# Designing a nanobody against a RapZ C-terminal domain-containing protein

The starting design is a nanobody that sits against a mostly helical face of its target, a RapZ C-terminal domain-containing protein from Gammaproteobacteria. All structures and outcomes here are computed predictions, untested by experiment.

Target sequence: MADLADLTIDTTQLTSQQLKSQFVDRVLDHGSRNINLLFRSFGFKYGVPVDADFVFDLRCLPNPHWDQTLRNLSGLDQPVQDYLHSQPMVNDMFDDITRMLARWVPRFEANSRVYMTVAIGCTGGQHRSVYMPQRLAEQLSHDYDNVLVRHRELNRR

Starting nanobody: QVQLVESGGGLVQAGGSLKVSCAASGRRANKYSMAWFRQAPGKEREFVSGILILGITHYADSVKGRFTISRDNTKNTVSLQMDSLKPEDTAVYYCAAGRYPIGGYPEPEQYDYWGQGTQVTVSS

The two are predicted to dock like this:
């Protein structure tokens, strides 16, 4: 049970709604972010997950599969990560998804959401769709306590 | 604010091993990527190894296969096990905390917090 005795609020000049807003803001400032964020990678050739809150299609991004030195690696391997990191389109999509999540995840959290699933796909589920959620999860782990990554197709081999 | 304290440096003969450690303290210390950089006299500070918040590890080519980075989340400690040491590994080793991207070159400007460093000297 949180002890609110350390919080001081001057109530003599505030309306009931202002008091509720000020109290919520102070409580949220002292708490951690508890929403559970699950990033799932998948391959479109194995079917699109139907239980995700957001689905992102990465198939328009440069594809490491066509480089023979990268083909048999995954988005967890440094050479694939270095290749994708060097691609402007990959970084642009990372920035767009990051900005979208930064804007909307707090709104879902304020609306009592406990879990959010972000599905990220490419054709085979090995390279682009593995790299992107790893990078997104690392970025969001700075601000969120409960971030998980699951790679659906890596275990399929 | 995060505070970083290195330990474990010293003198070792070529071919030997040494373990340096970095204790992190402060608010949200476990919410940063951690890295080891090193600086030899007259040279620029260079990346050695990093470990991201979710456990992914990276190594500079010059140390890959010889050095192992690890993180103990219960103690907020990051360690660098250095095996098969060479005289060119002689440097001040710095612990750093910040946002290290997955892929690309880790640069010192990406790290917000730094330790004071620990000297590692490898004699021939």
């Amino acid at each position: 049970m949180a002890d609110l005795a350390d919080l001081t609020i001057d109530t003599t000049q505030l309306t009931s709604q202002q008091l509720k807003s000020q109290f919520v803001d102070r409580v949220l400032d002292h708490g951690s972010r508890n929403i559970n964020l699950l990033f799932r990678s998948f391959g479109f050739k194995y079917g699109v997950p139907v239980d995700a809150d957001f689905v992102f299609d990465l198939r328009c991004l440069p594809n490491p599969h066509w480089d023979q030195t990268l083909r048999n690696l995954s988005g967890l391997d440094q050479p694939v990560q270095d290749y994708l990191h060097s691609q402007p389109m990959v970084n642009d999509m990372f920035d767009d998804i990051t900005r979208m999540l930064a804007r909307w995840v707090p709104r879902f959290e304020a609306n009592s959401r406990v879990y959010m699933t972000v599905a990220i796909g490419c054709t085979g589920g090995q390279h682009r769709s593995v790299y992107m959620p790893q990078r997104l999860a690392e970025q969001l782990s700075h601000d969120y306590d409960n971030v998980l990554v699951r790679h659906r197709e890596l275990n399929r081999r | 604010q995060v505070q970083l304290v290195e330990s474990g440096g010293g003198l070792v003969q070529a071919g030997g091993s040494l373990k340096v450690s970095c204790a992190a303290s402060g608010r949200r210390a476990n919410k940063y990527s951690m890295a080891w950089f090193r600086q030899a006299p007259g040279k620029e500070r260079e990346f050695v190894s990093g470990i991201l918040i979710l456990g992914i590890t990276h190594y500079a080519d010059s140390v890959k296969g010889r050095f192992t980075i690890s993180r103990d989340n219960t103690k907020n400690t990051v360690s660098l096990q250095m095996d098969s040491l060479k005289p060119e590994d002689t440097a001040v080793y710095y612990c750093a905390a910040g946002r290290y991207p997955i892929g690309g070159y880790p640069e010192p400007e990406q790290y917000d917090y730094w330790g004071q460093g620990t000297q590692v000297t490898v004699s021939s």

Numbering runs sequentially along each chain and follows no antibody scheme. The binder's CDR1 loop lies by target H142 and D145. CDR2 gathers around target E138, hydrogen bonding to it through the backbone of binder I53 and L54. From CDR3, I102 nestles among target Q81, Y131, Q134 and R135. Each trial edits the working design, meaning the best one so far.

1. Binder L52 rests against target E138, so what does L52H do? Predicted affinity falls sharply, and the edit is dropped. The variant has no reliable placement on the target. A rigid, polar ring may fit poorly beside the backbone hydrogen bonds that hold this glutamate.

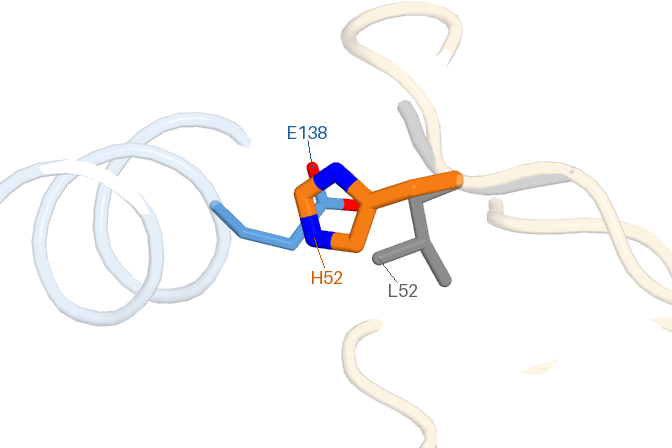
L52H is overlaid on the earlier pose, with the old side chain gray, the new one orange and target E138 blue. These views use one predicted model apiece and draw its polar contacts as dashes; only those that persist from model to model count as bonds in the text.

2. What happens with I53V/I56N, when binder I53 lies against target E138, S141 and H142, and binder I56 against target Q134? The pair is expected to hurt and is not kept. Binder N56 hydrogen bonds to target Q81, and other contacts appear, but V53 retains only the glutamate of its former partners. The shorter side chain may give up useful packing, though neither edit is tested alone.

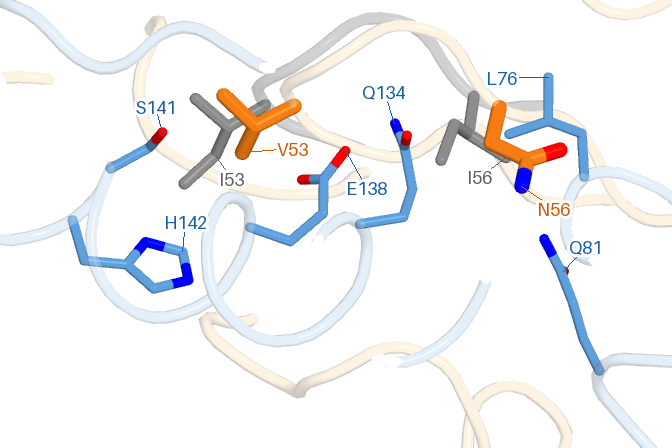
I53V/I56N is shown with target L76, Q81, Q134, E138, S141 and H142.

3. Does Q110K matter, given that this CDR3 glutamine has no lasting contact with the target? Predicted affinity rises, and K110 enters the working design. The lysine makes no lasting contact either. Elsewhere, binder Y59 and Y105 gain hydrogen bonds to target Q78, while contacts around target E138 rearrange. An indirect effect on loop shape or overall charge is plausible.

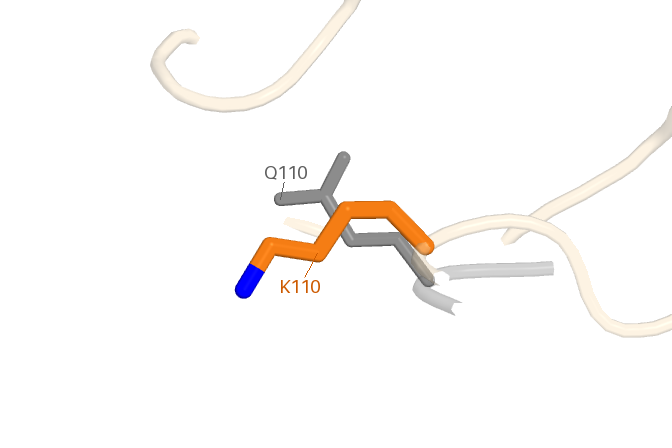
Q110K is shown, with no target residue near enough to draw.

4. How does N30S/I56L/H58Y/P101D fare? Binder N30 has no regular partner, I56 touches target Q134, H58 holds target Q78 and Q81, and P101 grazes target R135. The set is expected to hurt badly and is discarded. D101 forms a salt bridge with target R135, and L56 meets target R135 and E138. However, Y58 loses the histidine's contacts, and binder Y59 and Y105 each lose a hydrogen bond. Loosening this side of the interface probably outweighs the gains.

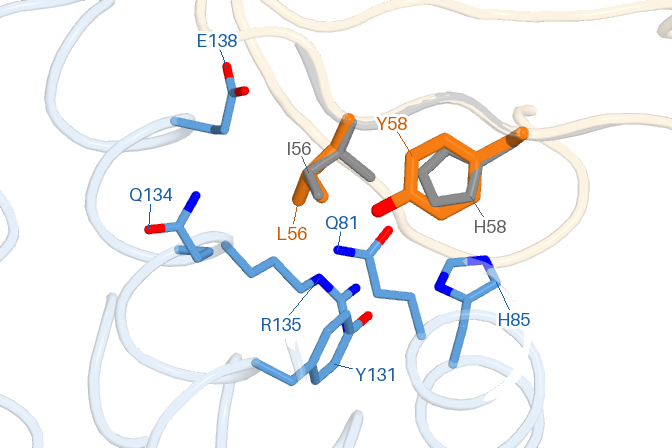
I56L/H58Y is shown near target Q81, Q134, R135 and E138, with the old binder overlaid on the new pose.

5. What about M34V/P101D, where binder M34 makes no sustained contact and P101 only brushes target R135? Together they are expected to help, and both carry forward. D101 lies against that arginine and forms a salt bridge, while the backbone of binder R99 gains a hydrogen bond to target H142. Charge pairing is the likeliest explanation, although V34 may contribute. The same aspartate appears in trial 4, so a losing set does not condemn every member.

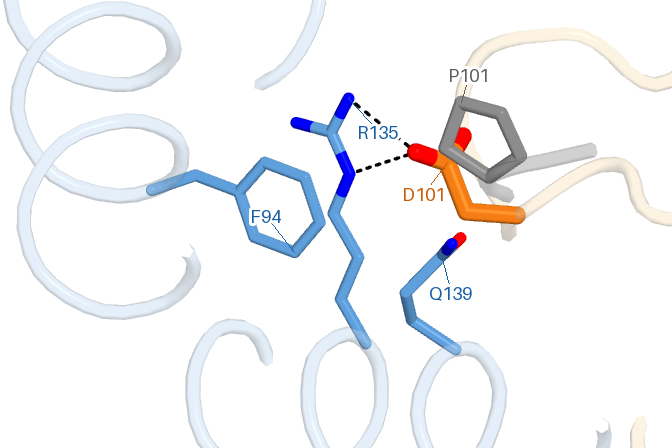
P101D is shown with target F94, R135 and Q139.

6. What follows from K31H/L54N/H58S/I102M? The backbone of binder K31 bonds to target H142, L54 covers target A137 and E138, H58 meets target Q78 and Q81, and I102 sits among target Q81, Q134 and R135. There is a steep fall in predicted affinity, so the working design stands. No dependable binding arrangement emerges. Disturbing all three loops may remove too much fitted surface, but no single edit can be blamed.

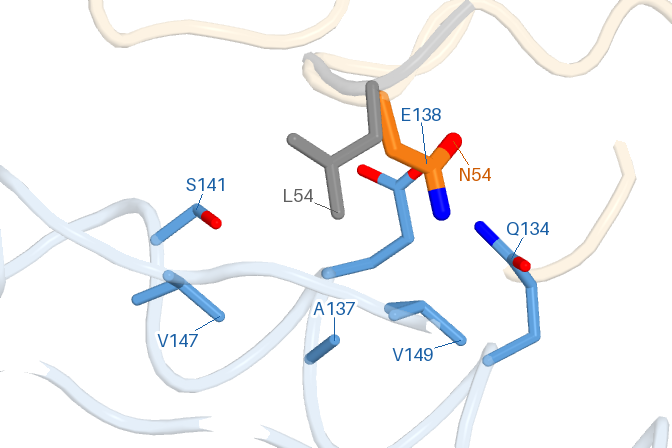
L54N is overlaid on the earlier pose near target Q134, A137, E138 and S141.

7. Binder L52 touches target E138, while P106, E107 and P108 in CDR3 have no stable target partners, so what comes of L52G/P106S/E107N/P108E? Predicted affinity rises, and all four edits are adopted. G52 just skims the glutamate, the other three still make no lasting contact, and binder R99 loses its backbone bond to target H142. These contacts do not explain the gain, though they show that the leucine is dispensable in this setting.

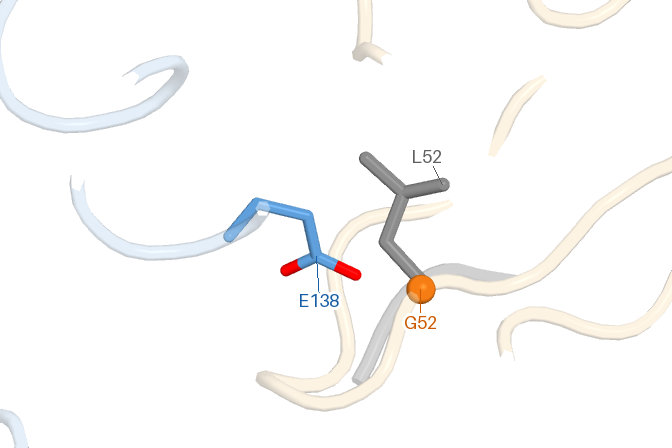
L52G is shown beside target E138.

8. What does R28L/G104R bring, with binder R28 salt-bridged to target D145 and binder G104 just reaching target H85? Predicted affinity falls, and both edits are left behind. L28 loses the salt bridge. R104 makes a new one with target D95, but also comes close to target R135. The lost pairing and the repulsion between arginines may together outweigh the new attraction.

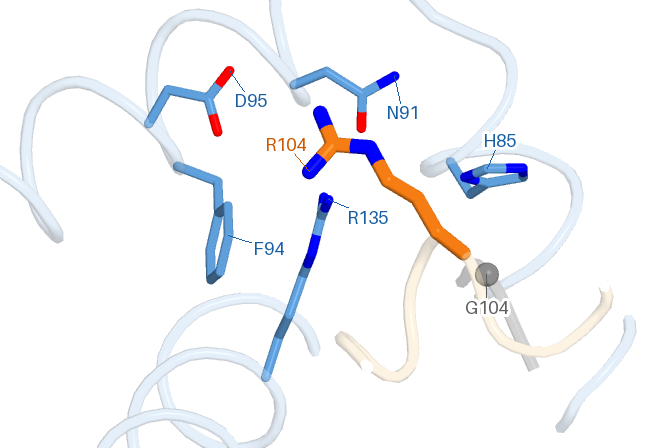
G104R is shown with target H85, N91, F94, D95 and R135.

9. How about G52D/Y105L, when binder G52 lies at the edge of target E138 and binder Y105 hydrogen bonds to target Q78 and D82? This pair is expected to hurt severely and is rejected. The variant cannot be placed with confidence, so any reason is tentative. Aspartate would put a negative charge beside the glutamate, and leucine lacks tyrosine's hydrogen-bonding hydroxyl.

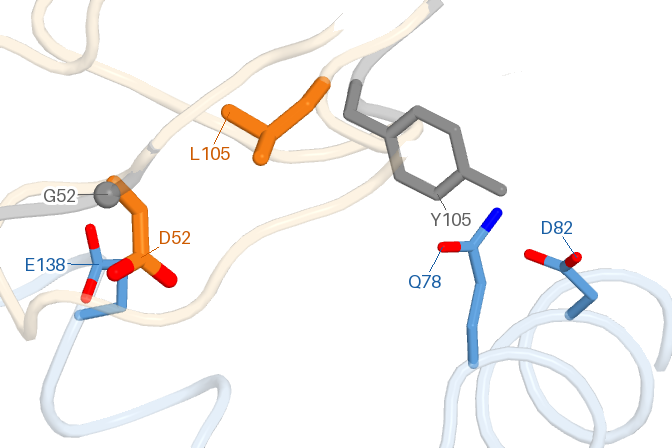
G52D/Y105L is overlaid on the earlier pose with target Q78, D82 and E138.

10. Binder L54 lies across target A137, E138 and S141, and binder H58 engages target Q78 and Q81; where does L54F/H58Y lead? Predicted affinity drops a long way, and neither edit stays. No trustworthy pose is found. Both replacements are larger, so either could crowd a closely fitted site.

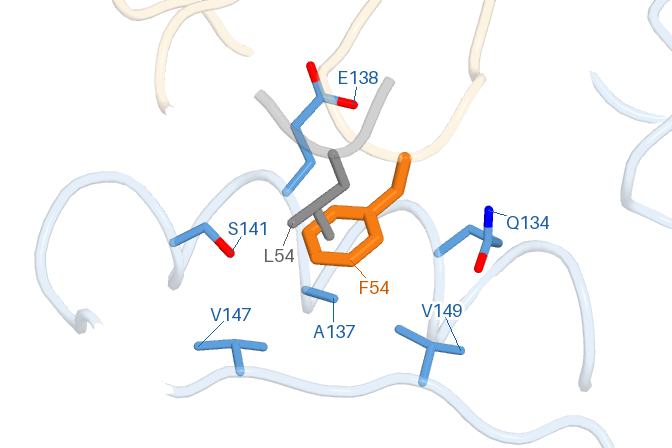
L54F is shown with target Q134, A137, E138, S141, V147 and V149.

11. What is the effect of R27I/S33P, where binder R27 has no consistent contact and S33 hydrogen bonds to target E138? It is expected to hurt greatly, leaving the working design unchanged. The binder adopts a different pose, with neither new residue holding the target. Proline restricts the backbone and removes its amide hydrogen, which may distort the end of CDR1, although R27I could share responsibility.

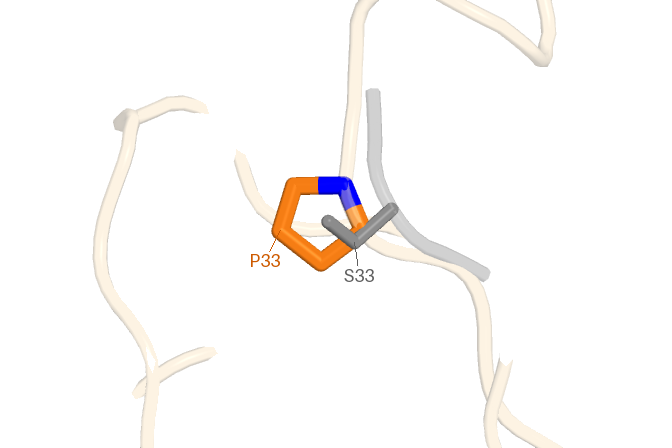
S33P is shown with the old binder overlaid on the new pose and no target residue near enough to draw.

12. The backbone of binder G103 hydrogen bonds to target H85, so how does G103P play out? Predicted affinity falls steeply, and the glycine stays. P103 presses against target H85 and R135, but the hydrogen bond is gone. This part of CDR3 probably needs glycine's free amide or its unusual range of backbone angles.

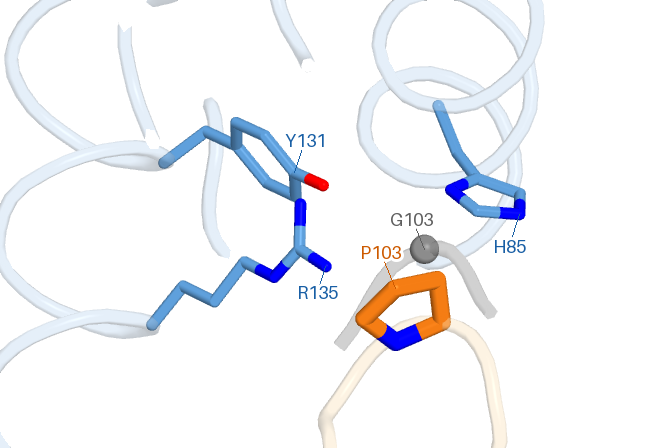
G103P is shown with target H85, Y131 and R135.

13. What does Y59K do to a binder residue whose backbone hydrogen bonds to target Q78? Predicted affinity is about the same, and the working design retains tyrosine. K59 makes the same bond, presumably because this contact depends little on the side chain.

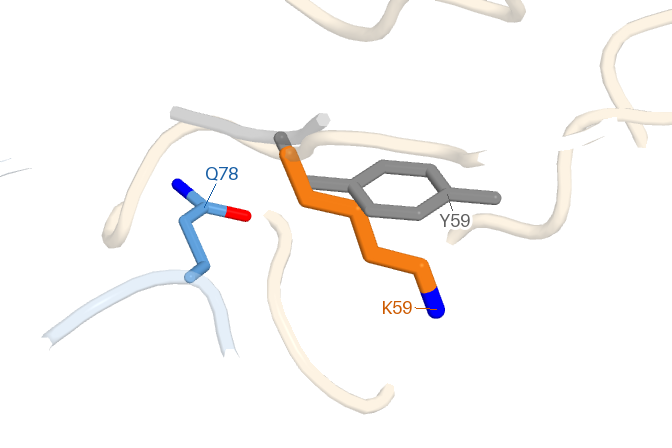
Y59K is shown beside target Q78.

14. Binder I56 now only brushes target L76, Q81, Q134 and E138; what happens with I56K? The edit is expected to hurt a great deal and is set aside. K56 hydrogen bonds to the backbone of target L76, but binder H58 loses target Q78 and Q81, and binder Y59 loses its bond too. Accommodating the long lysine seems to pull its neighbours out of position.

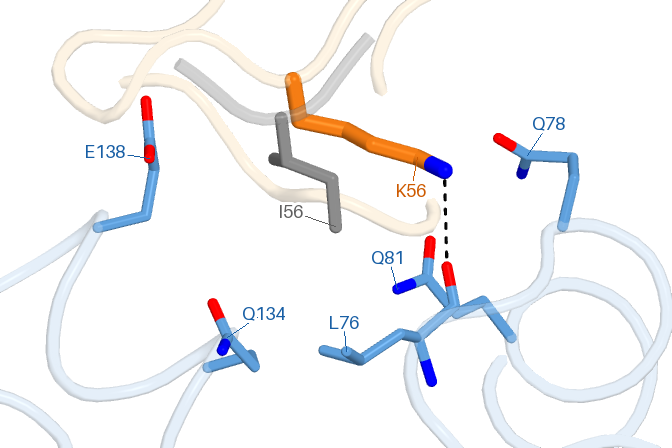
I56K is shown with target L76, Q78, Q81, Q134 and E138.

15. And S33G/I56S, which replaces the serine bonded to target E138 and that same lightly touching isoleucine? Predicted affinity rises, and both join the working design. G33 has no lasting contact, and S56 only grazes target Q134. Binder K31 gains hydrogen bonds to the backbone of target S141 and Y144, while binder R28 loses its salt bridge. Smaller residues may let the loops settle more closely, though the two contributions cannot be separated.

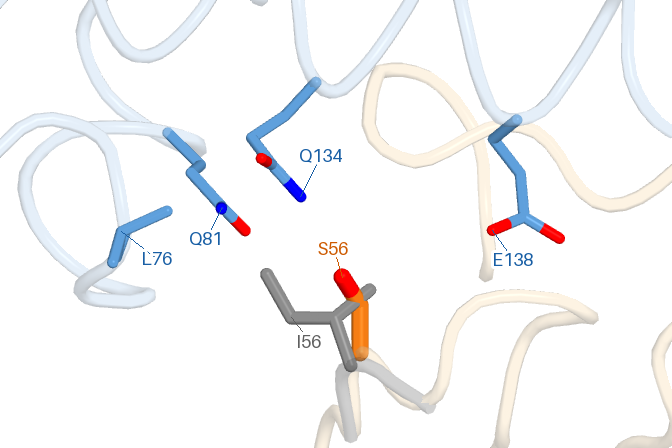
I56S is shown with target L76, Q81, Q134 and E138.

16. With binder Y59 still bonded through its backbone to target Q78, how does Y59L compare? It leaves predicted affinity essentially level and is not adopted. L59 preserves the bond, again suggesting that the main chain does the work here.

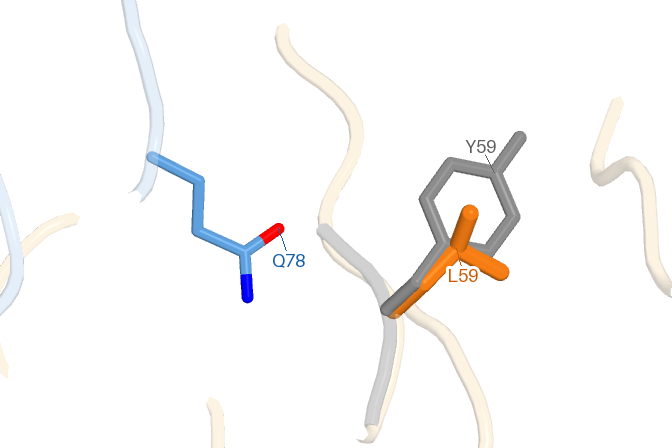
Y59L is shown beside target Q78.

The best design comes from trial 15 and carries S33G/M34V/L52G/I56S/P101D/P106S/E107N/P108E/Q110K. Its predicted affinity is far above that of the start, and its interface is modelled with confidence.

Final nanobody: QVQLVESGGGLVQAGGSLKVSCAASGRRANKYGVAWFRQAPGKEREFVSGIGILGSTHYADSVKGRFTISRDNTKNTVSLQMDSLKPEDTAVYYCAAGRYDIGGYSNEEKYDYWGQGTQVTVSS

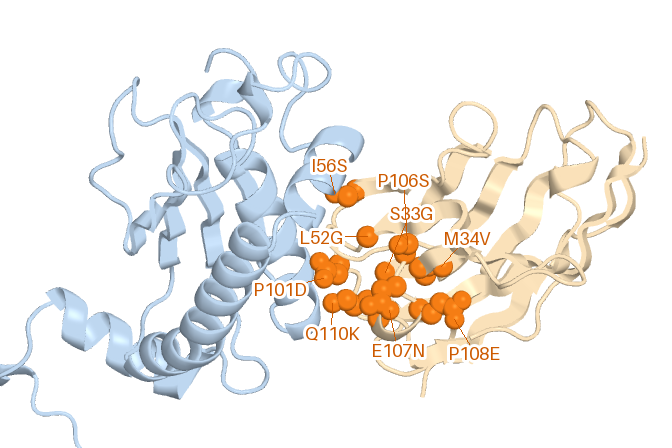
The final complex shows the target in pale blue and the binder in pale orange, with side chains that differ from the start as orange spheres.

Against this target, the predictions favor a binder whose CDR2 backbone holds target E138, with aliphatic I53 and L54 covering the surrounding helix. On one side, binder R28, K31, Y32 and R99 gather around target H142, with the lysine and R99 pairing with nearby aspartates. On the other, the polar rings of binder H58 and Y105 engage target Q78, Q81 and D82. In CDR3, the favored pattern is an acid at 101 facing target R135, a hydrophobic I102 and a glycine at 103. Much of this rests on modelled contacts and combined edits.

The predictions also favor small residues at binder positions 33, 52 and 56 and lysine at 110, while position 59 accepts quite different side chains. They argue against histidine at 52, lysine at 56 and proline at 103. Less directly, they discourage proline at 33, replacing L54 or H58, and placing like charges beside target E138 or R135.